Student: How does a binder grip a surface where greasy side chains lie among lysines and acidic groups? That is the problem at this site on the fatty acid-binding protein from Ixodidae, the hard ticks.

The target sequence is: MASGLLGKWKLTESENFDDFLKELGVGLTWRKLAQTSKPSVELKCDGDKWSIKTSTLLKTSDVSFTLGQEFEEGRIDGVKVKSLCTLDGDKLVQKQFGDKEVTIVRELDNGQLKVTCKLNDVVAIRKYQRDE

The starting design, a 68-residue minibinder, is: SRAKKLKEIREKTEKIPLLIKFIRELANDLKNGEAEDPAENRMFIKMSKKRIVELIKEIKQVIKEMNQ

Predicted complex (target, then binder):
């Protein structure tokens, strides 16, 4: 059951995220902002309808989707992309399509939210601790 | 609740020093000729200053609500 992903989370660990952003073509300024940020994330769902709210230093984004149905969103580099979210067991798998195919997998790992971001050969792992 | 509002104030307050540090780093990059895109640096400095002002207003509003 992916219900273990729900709730509020705060970033505690980040590995290789700068290289992931470089692979996306994100400029130095935005990468410096990302390095300074400690974002909070809130996941909610009602049946197949999900939302992911991310709060950073400069802004809050709120993305809503239905599992299995394509939707449009703004990717972290500012590009509008079509995305698809599905469940793979207890993992939430998000694919962002386009010139660059990004995969984001969200799963529980020892009580933490583990977010794996992959583009080409570059893999970043970000871990969040539950924030009540 | 009061505890929830206090946590909200703390979380907003913690962002201000981080934004100031970010502004200083971008300004130093501009001064030292190290900015890859100087116009982008100036834009982010402006956005960050605006965000600090917004955070201060939000903190004051939460304090006002907590005292009502």
């Amino acid at each position: 059951m992916a219900s273990g992903l729900l709730g509020k989370w705060k970033l505690t660990e980040s590995e290789n995220f700068d290289d992931f952003l470089k692979e996306l073509g994100v400029g130095l300024t935005w990468r410096k902002l990302a390095q300074t940020s400690k974002p909070s994330v809130e996941l909610k769902c009602d049946g197949d309808k999900w939302s992911i709210k991310t709060s950073t230093l400069l802004k809050t984004s709120d993305v809503s989707f239905t599992l299995g149905q394509e939707f449009e969103e703004g990717r972290i580099d500012g590009v509008k992309v079509k995305s698809l979210c599905t469940l793979d067991g207890d993992k939430l798998v998000q694919k962002q399509f386009g010139d660059k195919e990004v995969t984001i997998v969200r799963e529980l790992d020892n009580g933490q939210l583990k977010v794996t971001c992959k583009l080409n050969d570059v893999v970043a792992i970000r871990k969040y601790q539950r924030d009540e | 609740s009061r505890a929830k509002k206090l946590k909200e104030i703390r979380e907003k307050t913690e962002k201000i020093p981080l934004l100031i540090k970010f502004i200083r780093e971008l300004a130093n990059d501009l001064k030292n000729g190290e900015a890859e895109d100087p116009a982008e640096n100036r834009m982010f400095i402006k956005m960050s200053k605006k965000r600090i002002v917004e955070l201060i207003k939000e903190i004051k509003q939460v304090i006002k609500e907590m005292n009502q």

Tutor: It has to cover nonpolar groups while leaving charges with partners or water. Every structure and binding outcome we discuss is a computed prediction, and none is an experimental measurement.

Student: Binder E25, on helix 1, has no lasting contact with the target. Could E25S weaken the interaction?

Tutor: Unlikely; it is predicted to strengthen it greatly. S25 hydrogen-bonds to target K32, perhaps because a short side chain fits beside that lysine better. This becomes the baseline, the design that receives further edits.

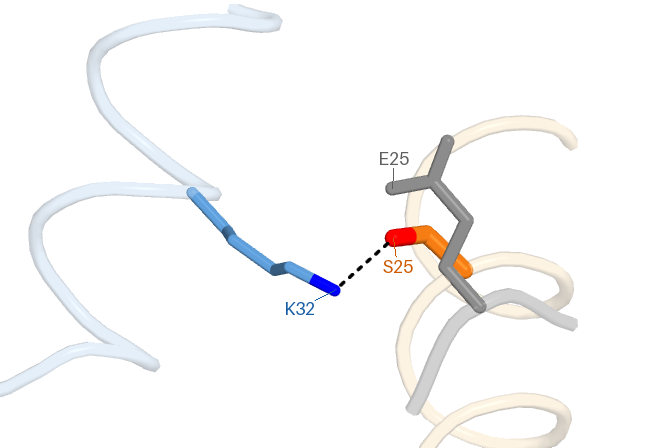
E25S beside target K32, with the old side chain gray, the new one orange and target residues blue. In every panel, a dashed line is a polar contact in that particular model; the discussion ignores those that don't recur across predictions.

Student: Binder E40, on helix 2, touches and hydrogen-bonds to target T29. Does E40Y give better affinity than the baseline?

Tutor: No, predicted affinity is about equal, so E40 stays. The tyrosine rests on target T29 and W30 and hydrogen-bonds to W30, apparently an even trade.

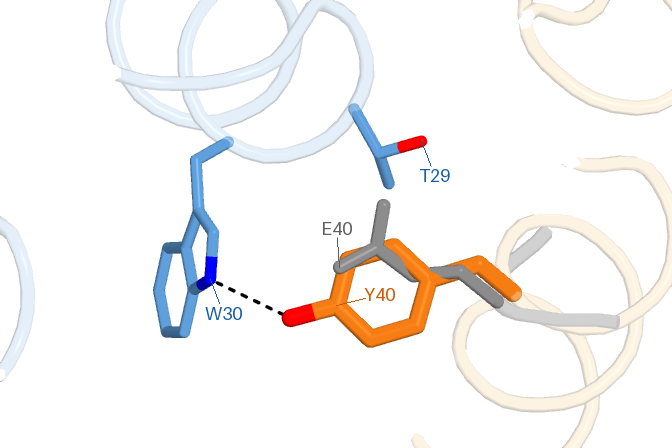
E40Y with target T29 and W30.

Student: Binder K7 forms a salt bridge with target D131, and binder F22 lies against target K32, L33 and T36. How does binding shift with K7R/F22M?

Tutor: It shifts far downward in the prediction. R7 only grazes target E132, and M22 loses target K32. Either edit could be responsible.

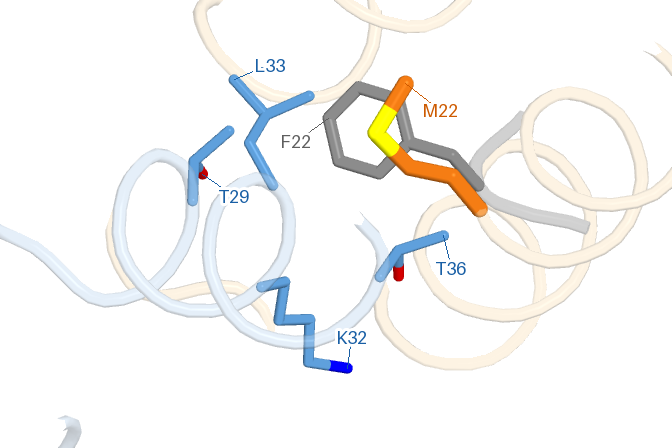
F22M with target T29, K32, L33 and T36.

Student: Would F22Q alone, replacing that ring against the target helix, disrupt binding?

Tutor: Yes, predicted binding is badly disrupted. Q22 keeps only target L33, and binder S25, L26 and E36 each lose a contact. The ring probably seats this whole stretch.

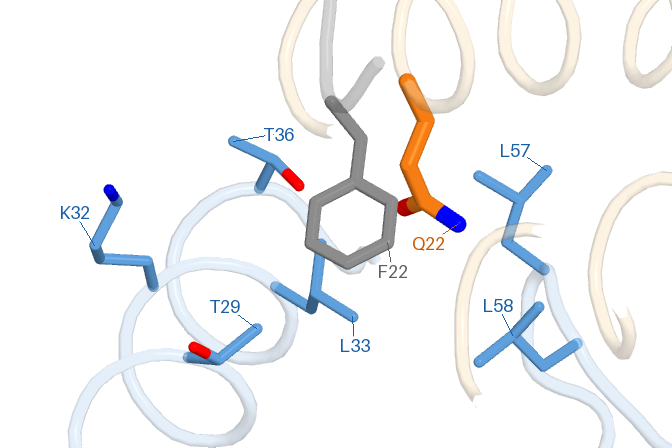
F22Q with nearby target residues, including K32, L33 and T36.

Student: Binder F44, on helix 2, touches target T29, W30 and L58. Is F44W likely to hurt the interaction?

Tutor: Yes, it is expected to hurt it severely. W44 keeps those partners, but binder E40 loses its hydrogen bond to target T29. The larger ring may crowd the interface.

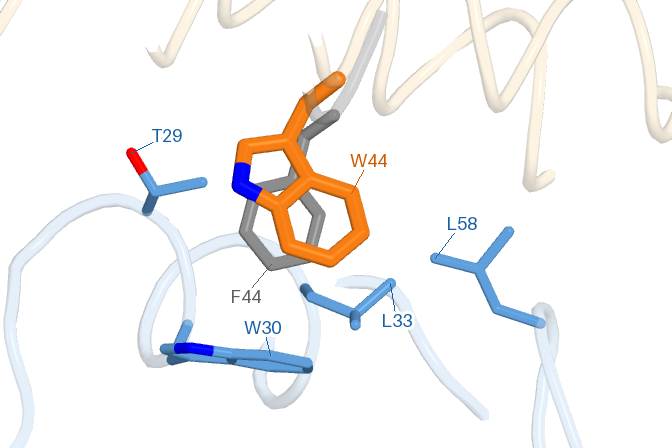
F44W with target T29, W30, L33 and L58.

Student: Binder L18, on helix 1, rests against K38 and L57 in the target's loops. Could L18T weaken the interaction?

Tutor: Yes, the modelled interaction is much weaker. T18 retains only target L57, and binder S25 loses its hydrogen bond. Threonine may be too short to span both loops.

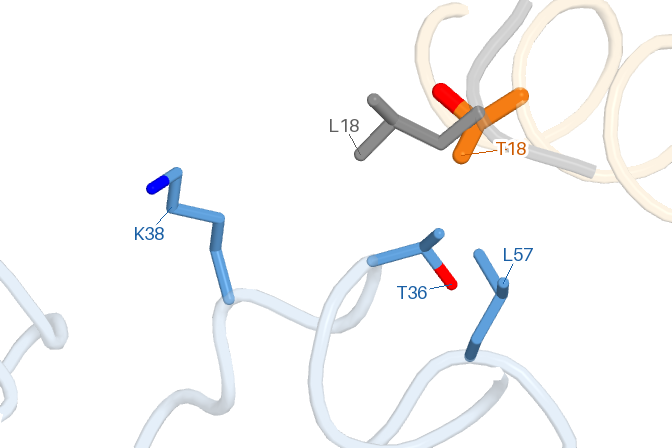
L18T with target T36, K38 and L57.

Student: Binder D29, on helix 1, makes a salt bridge with target K32. Does D29N improve affinity?

Tutor: No, predicted affinity is far poorer. N29 hardly meets the lysine, and binder E36 loses its hydrogen bond to the backbone of target L28. Since size changes little, the charge probably matters.

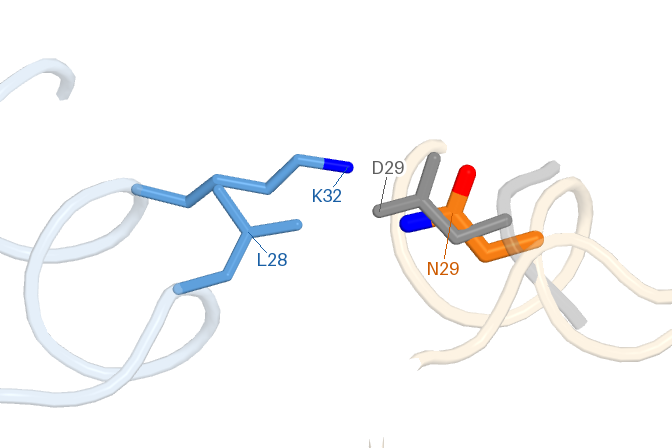
D29N with target L28 and K32.

Student: Binder A39, on helix 2, has no consistent target partner. How does binding shift, if at all, with A39E?

Tutor: Computed binding hardly shifts, and A39 stays. E39 finds no partner either, which likely explains it.

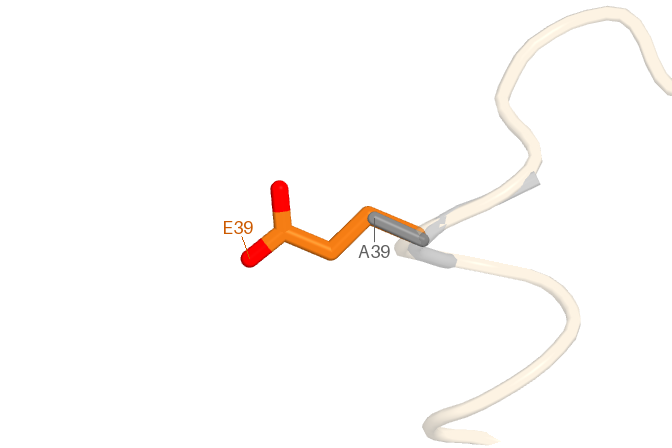
A39E, with no target residue near enough to draw.

Student: Binder E14 forms a salt bridge with target K10, while binder F44 meets target T29, W30 and L58. Would E14A/F44W disrupt binding?

Tutor: Yes, the predicted disruption is large. The bridge disappears, as do binder L26's contact and binder E40's hydrogen bond with target T29. F44W fares very poorly alone, so this trial cannot establish the bridge's worth.

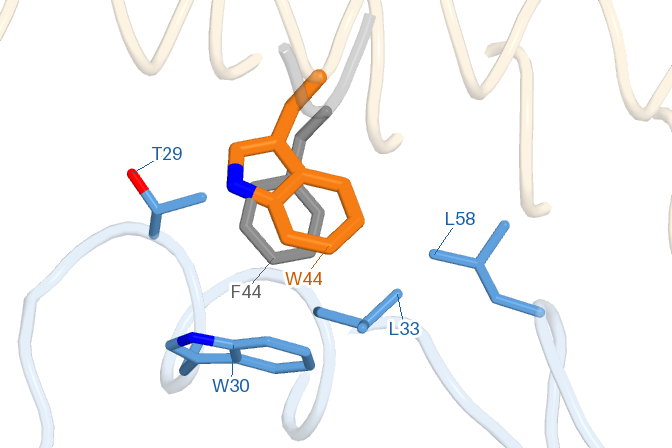
F44W with target T29, W30, L33 and L58.

Student: Binder L18 spans target K38 and L57, and binder F44 reaches from the target helix to L58. Is L18I/F44L likely to hurt?

Tutor: Yes, it is predicted to hurt a great deal. I18 loses target K38, L44 loses target L58, and binder S25, L26 and E36 shed contacts, although binder E40 gains a hydrogen bond to target W30. Neither edit can be blamed separately.

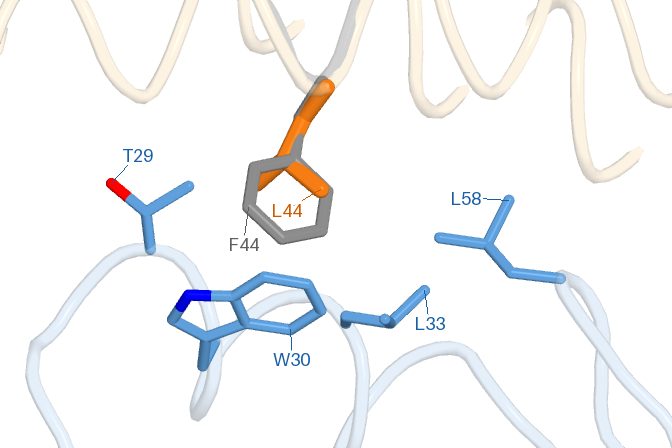
F44L with target T29, W30, L33 and L58.

Student: Could F22E weaken the interaction where the binder's ring covers target K32, L33 and T36?

Tutor: Yes, modelled binding weakens sharply. E22 touches only target L33 and makes no salt bridge with K32, while binder S25 and E36 lose hydrogen bonds. A carboxylate seems a poor substitute for a broad nonpolar face.

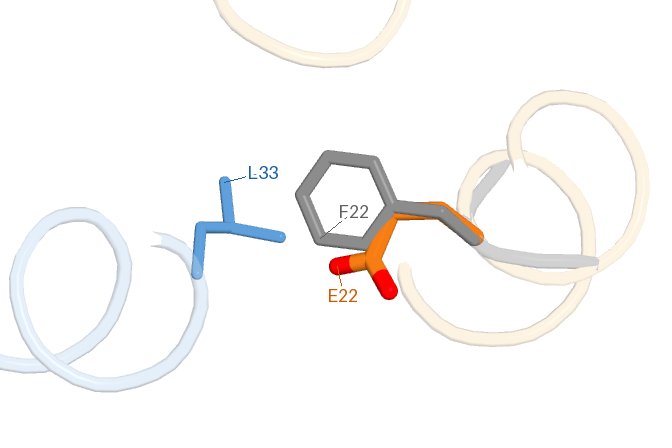
F22E with target L33, the old binder overlaid on the new pose.

Student: Binder K7, on helix 1, pairs with target D131, while M43, on helix 2, has no stable target contact. Does K7Y/M43L give better affinity than the baseline?

Tutor: Yes, predicted affinity is better, and both edits join the baseline. Y7 lies against target K8 and D131, and binder R10 takes over the salt bridge. Binder E11 swaps an unfavorable approach to target D131 for a hydrogen bond to target S40. That rearrangement may explain the gain, though L43, still without a partner, could contribute indirectly.

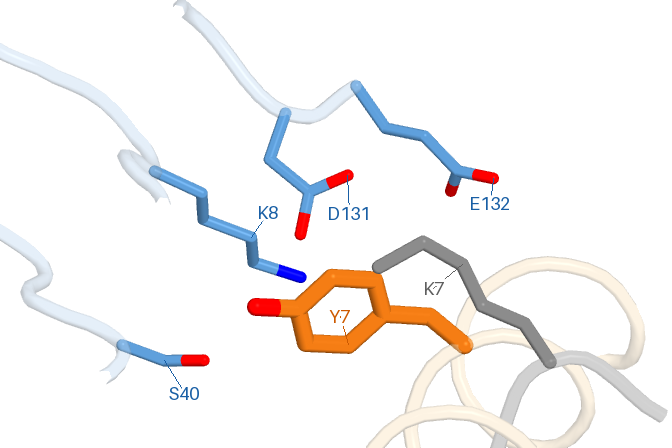
K7Y with target K8, S40, D131 and E132.

Student: Binder L18 still touches target K38 and L57. How does binding shift with L18M?

Tutor: It is predicted to shift downward. Methionine keeps both partners, so the contacts don't explain the loss.

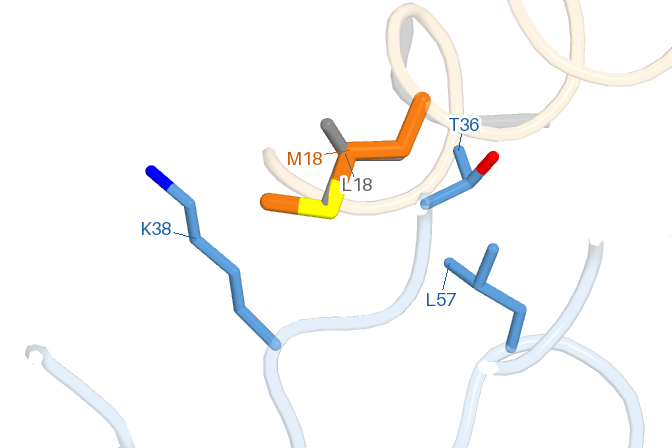
L18M with target T36, K38 and L57.

Student: On binder helix 2, S48 grazes target L58, while R51 rests on it and hydrogen-bonds to the backbone of target L57. Would S48N/R51K disrupt binding?

Tutor: Yes, computed binding is weaker. N48 merely brushes target L33, and K51 target L57. Binder S25 loses its hydrogen bond, and binder E11 nears target D131 again. Lysine may lack arginine's reach, but the two edits remain entangled.

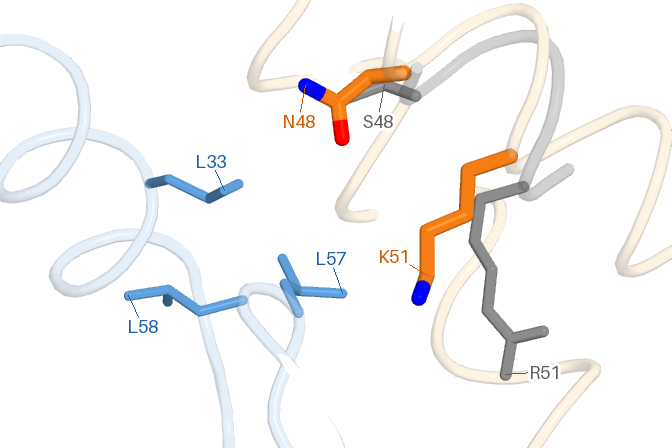
S48N/R51K with target L33, L57 and L58.

Student: Is L18D likely to hurt, given the binder leucine's contacts with target K38 and L57?

Tutor: No, the predicted interaction stays about the same, and the baseline keeps L18. D18 still touches target L57 and forms a salt bridge with K38. That may repay the lost nonpolar surface in a way neutral threonine cannot.

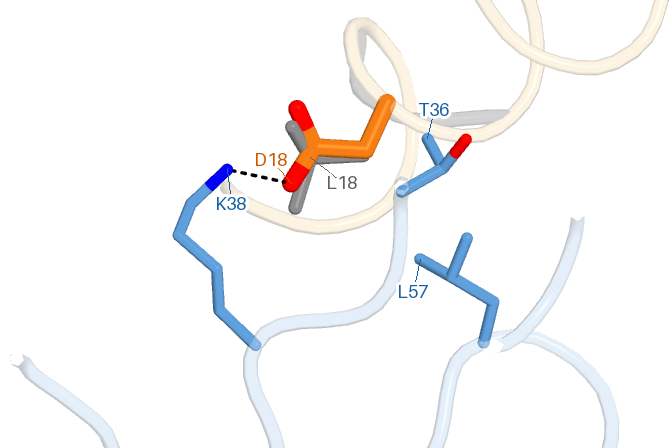
L18D with target T36, K38 and L57.

Student: Binder E11, on helix 1, hydrogen-bonds to S40 and S55 in the target's strands. Could E11H weaken the interaction?

Tutor: Unlikely; it is expected to stay similar, so E11 remains. H11 bonds only to target S40, suggesting that the second bond is dispensable.

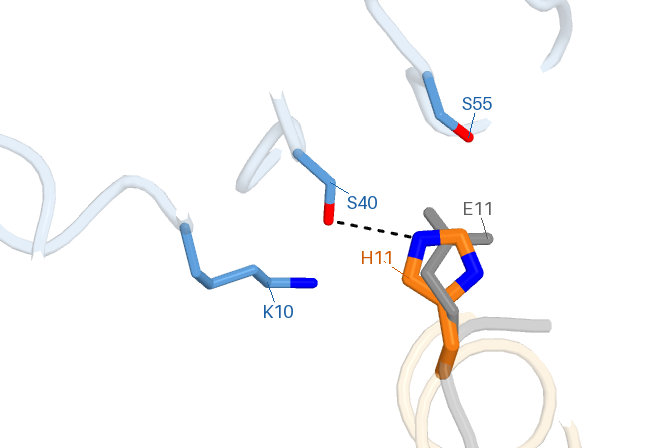
E11H with target K10, S40 and S55.

Student: Binder S25 hydrogen-bonds to target K32, and binder R51 to the backbone of target L57. Does S25A/R51F improve affinity?

Tutor: No, modelled affinity is poorer. A25 scarcely reaches the lysine, while F51 lies against target L57 and L58. Neither side chain can make the old hydrogen bond, and either loss may matter.

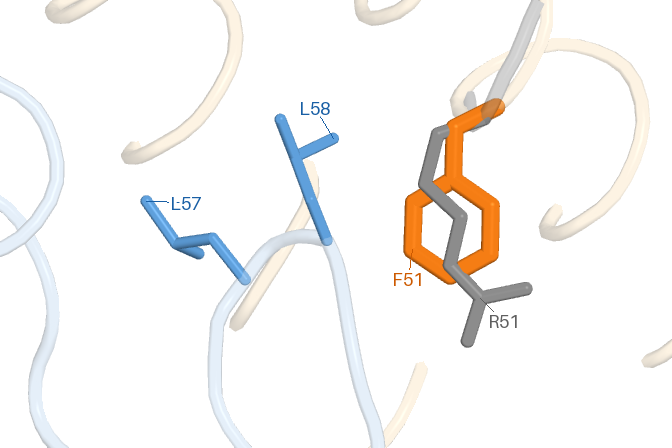
R51F with target L57 and L58.

Student: Binder F22 covers target K32, L33 and T36, and E36, in the binder's loop, touches target L28 and bonds to its backbone. How does binding shift with F22S/E36K?

Tutor: Predicted binding drops steeply. S22 only skims the target, K36 keeps the contact without the hydrogen bond, and binder S25 loses its bond too. Losing the ring is a plausible cause, given the other edits there, but E36K may add to it.

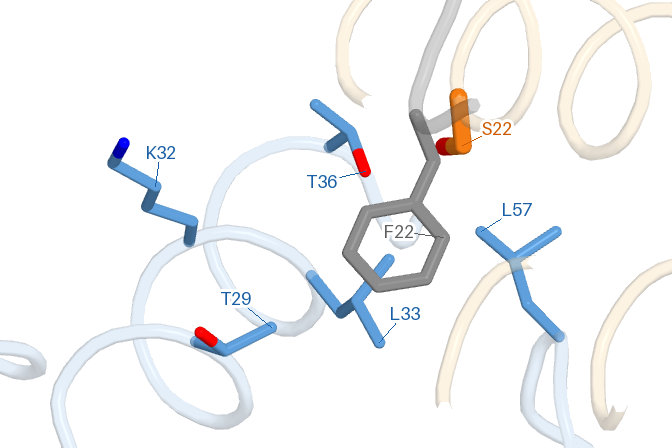
F22S with nearby target residues, including K32, L33 and T36.

Student: Binder F44 sits against target T29, W30 and L58. Would F44G disrupt binding?

Tutor: No, it enhances predicted binding and is carried forward. G44 only brushes target W30, while binder E40 moves its hydrogen bond from target T29 to W30 and settles against that ring. Removing bulk may let the surfaces fit more closely. The same bond appears with L18I/F44L, however, so it cannot guarantee a gain.

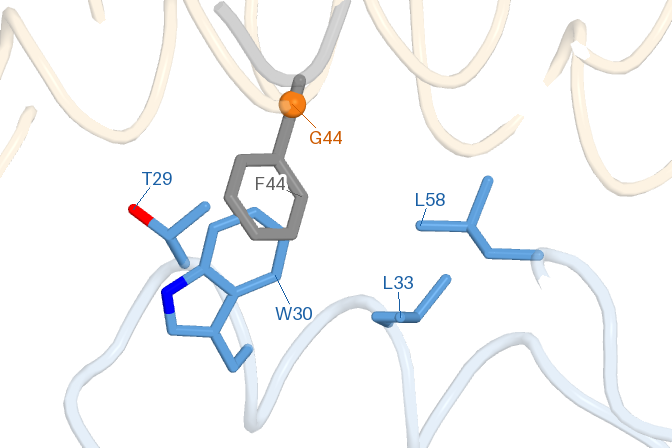
F44G with target T29, W30, L33 and L58.

Student: Which design ranks highest overall?

Tutor: The one carrying K7Y/E25S/M43L/F44G. It is predicted to bind far better than the start, with a confidently modelled interface.

Its sequence is: SRAKKLYEIREKTEKIPLLIKFIRSLANDLKNGEAEDPAENRLGIKMSKKRIVELIKEIKQVIKEMNQ

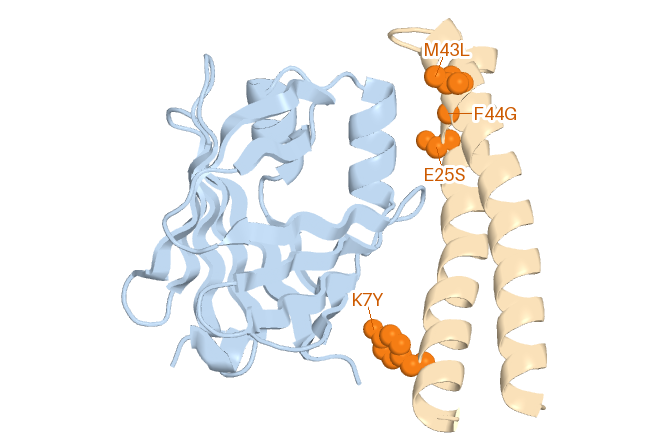
The final complex, with the target pale blue, the binder pale orange and side chains that differ from the start as orange spheres.

Student: What does this target want from a binder?

Tutor: Along the target helix, the predictions favor an aromatic ring at binder position 22, with a small hydrogen-bonding side chain at 25 and a negative charge at 29 both engaging target K32. At binder position 18, leucine or aspartate can span target K38 and L57. On helix 2, they favor glycine at 44, with E40 meeting target W30. Tyrosine at 7, leucine at 43 and arginine at 51 have support only from paired edits, while binder positions 11, 39 and 40 tolerate the replacements tried.

The predictions argue against polar replacements at binder position 22, neutralizing 29, threonine or methionine at 18, and extra bulk at 44, where a side chain can touch several target residues and still be worth removing.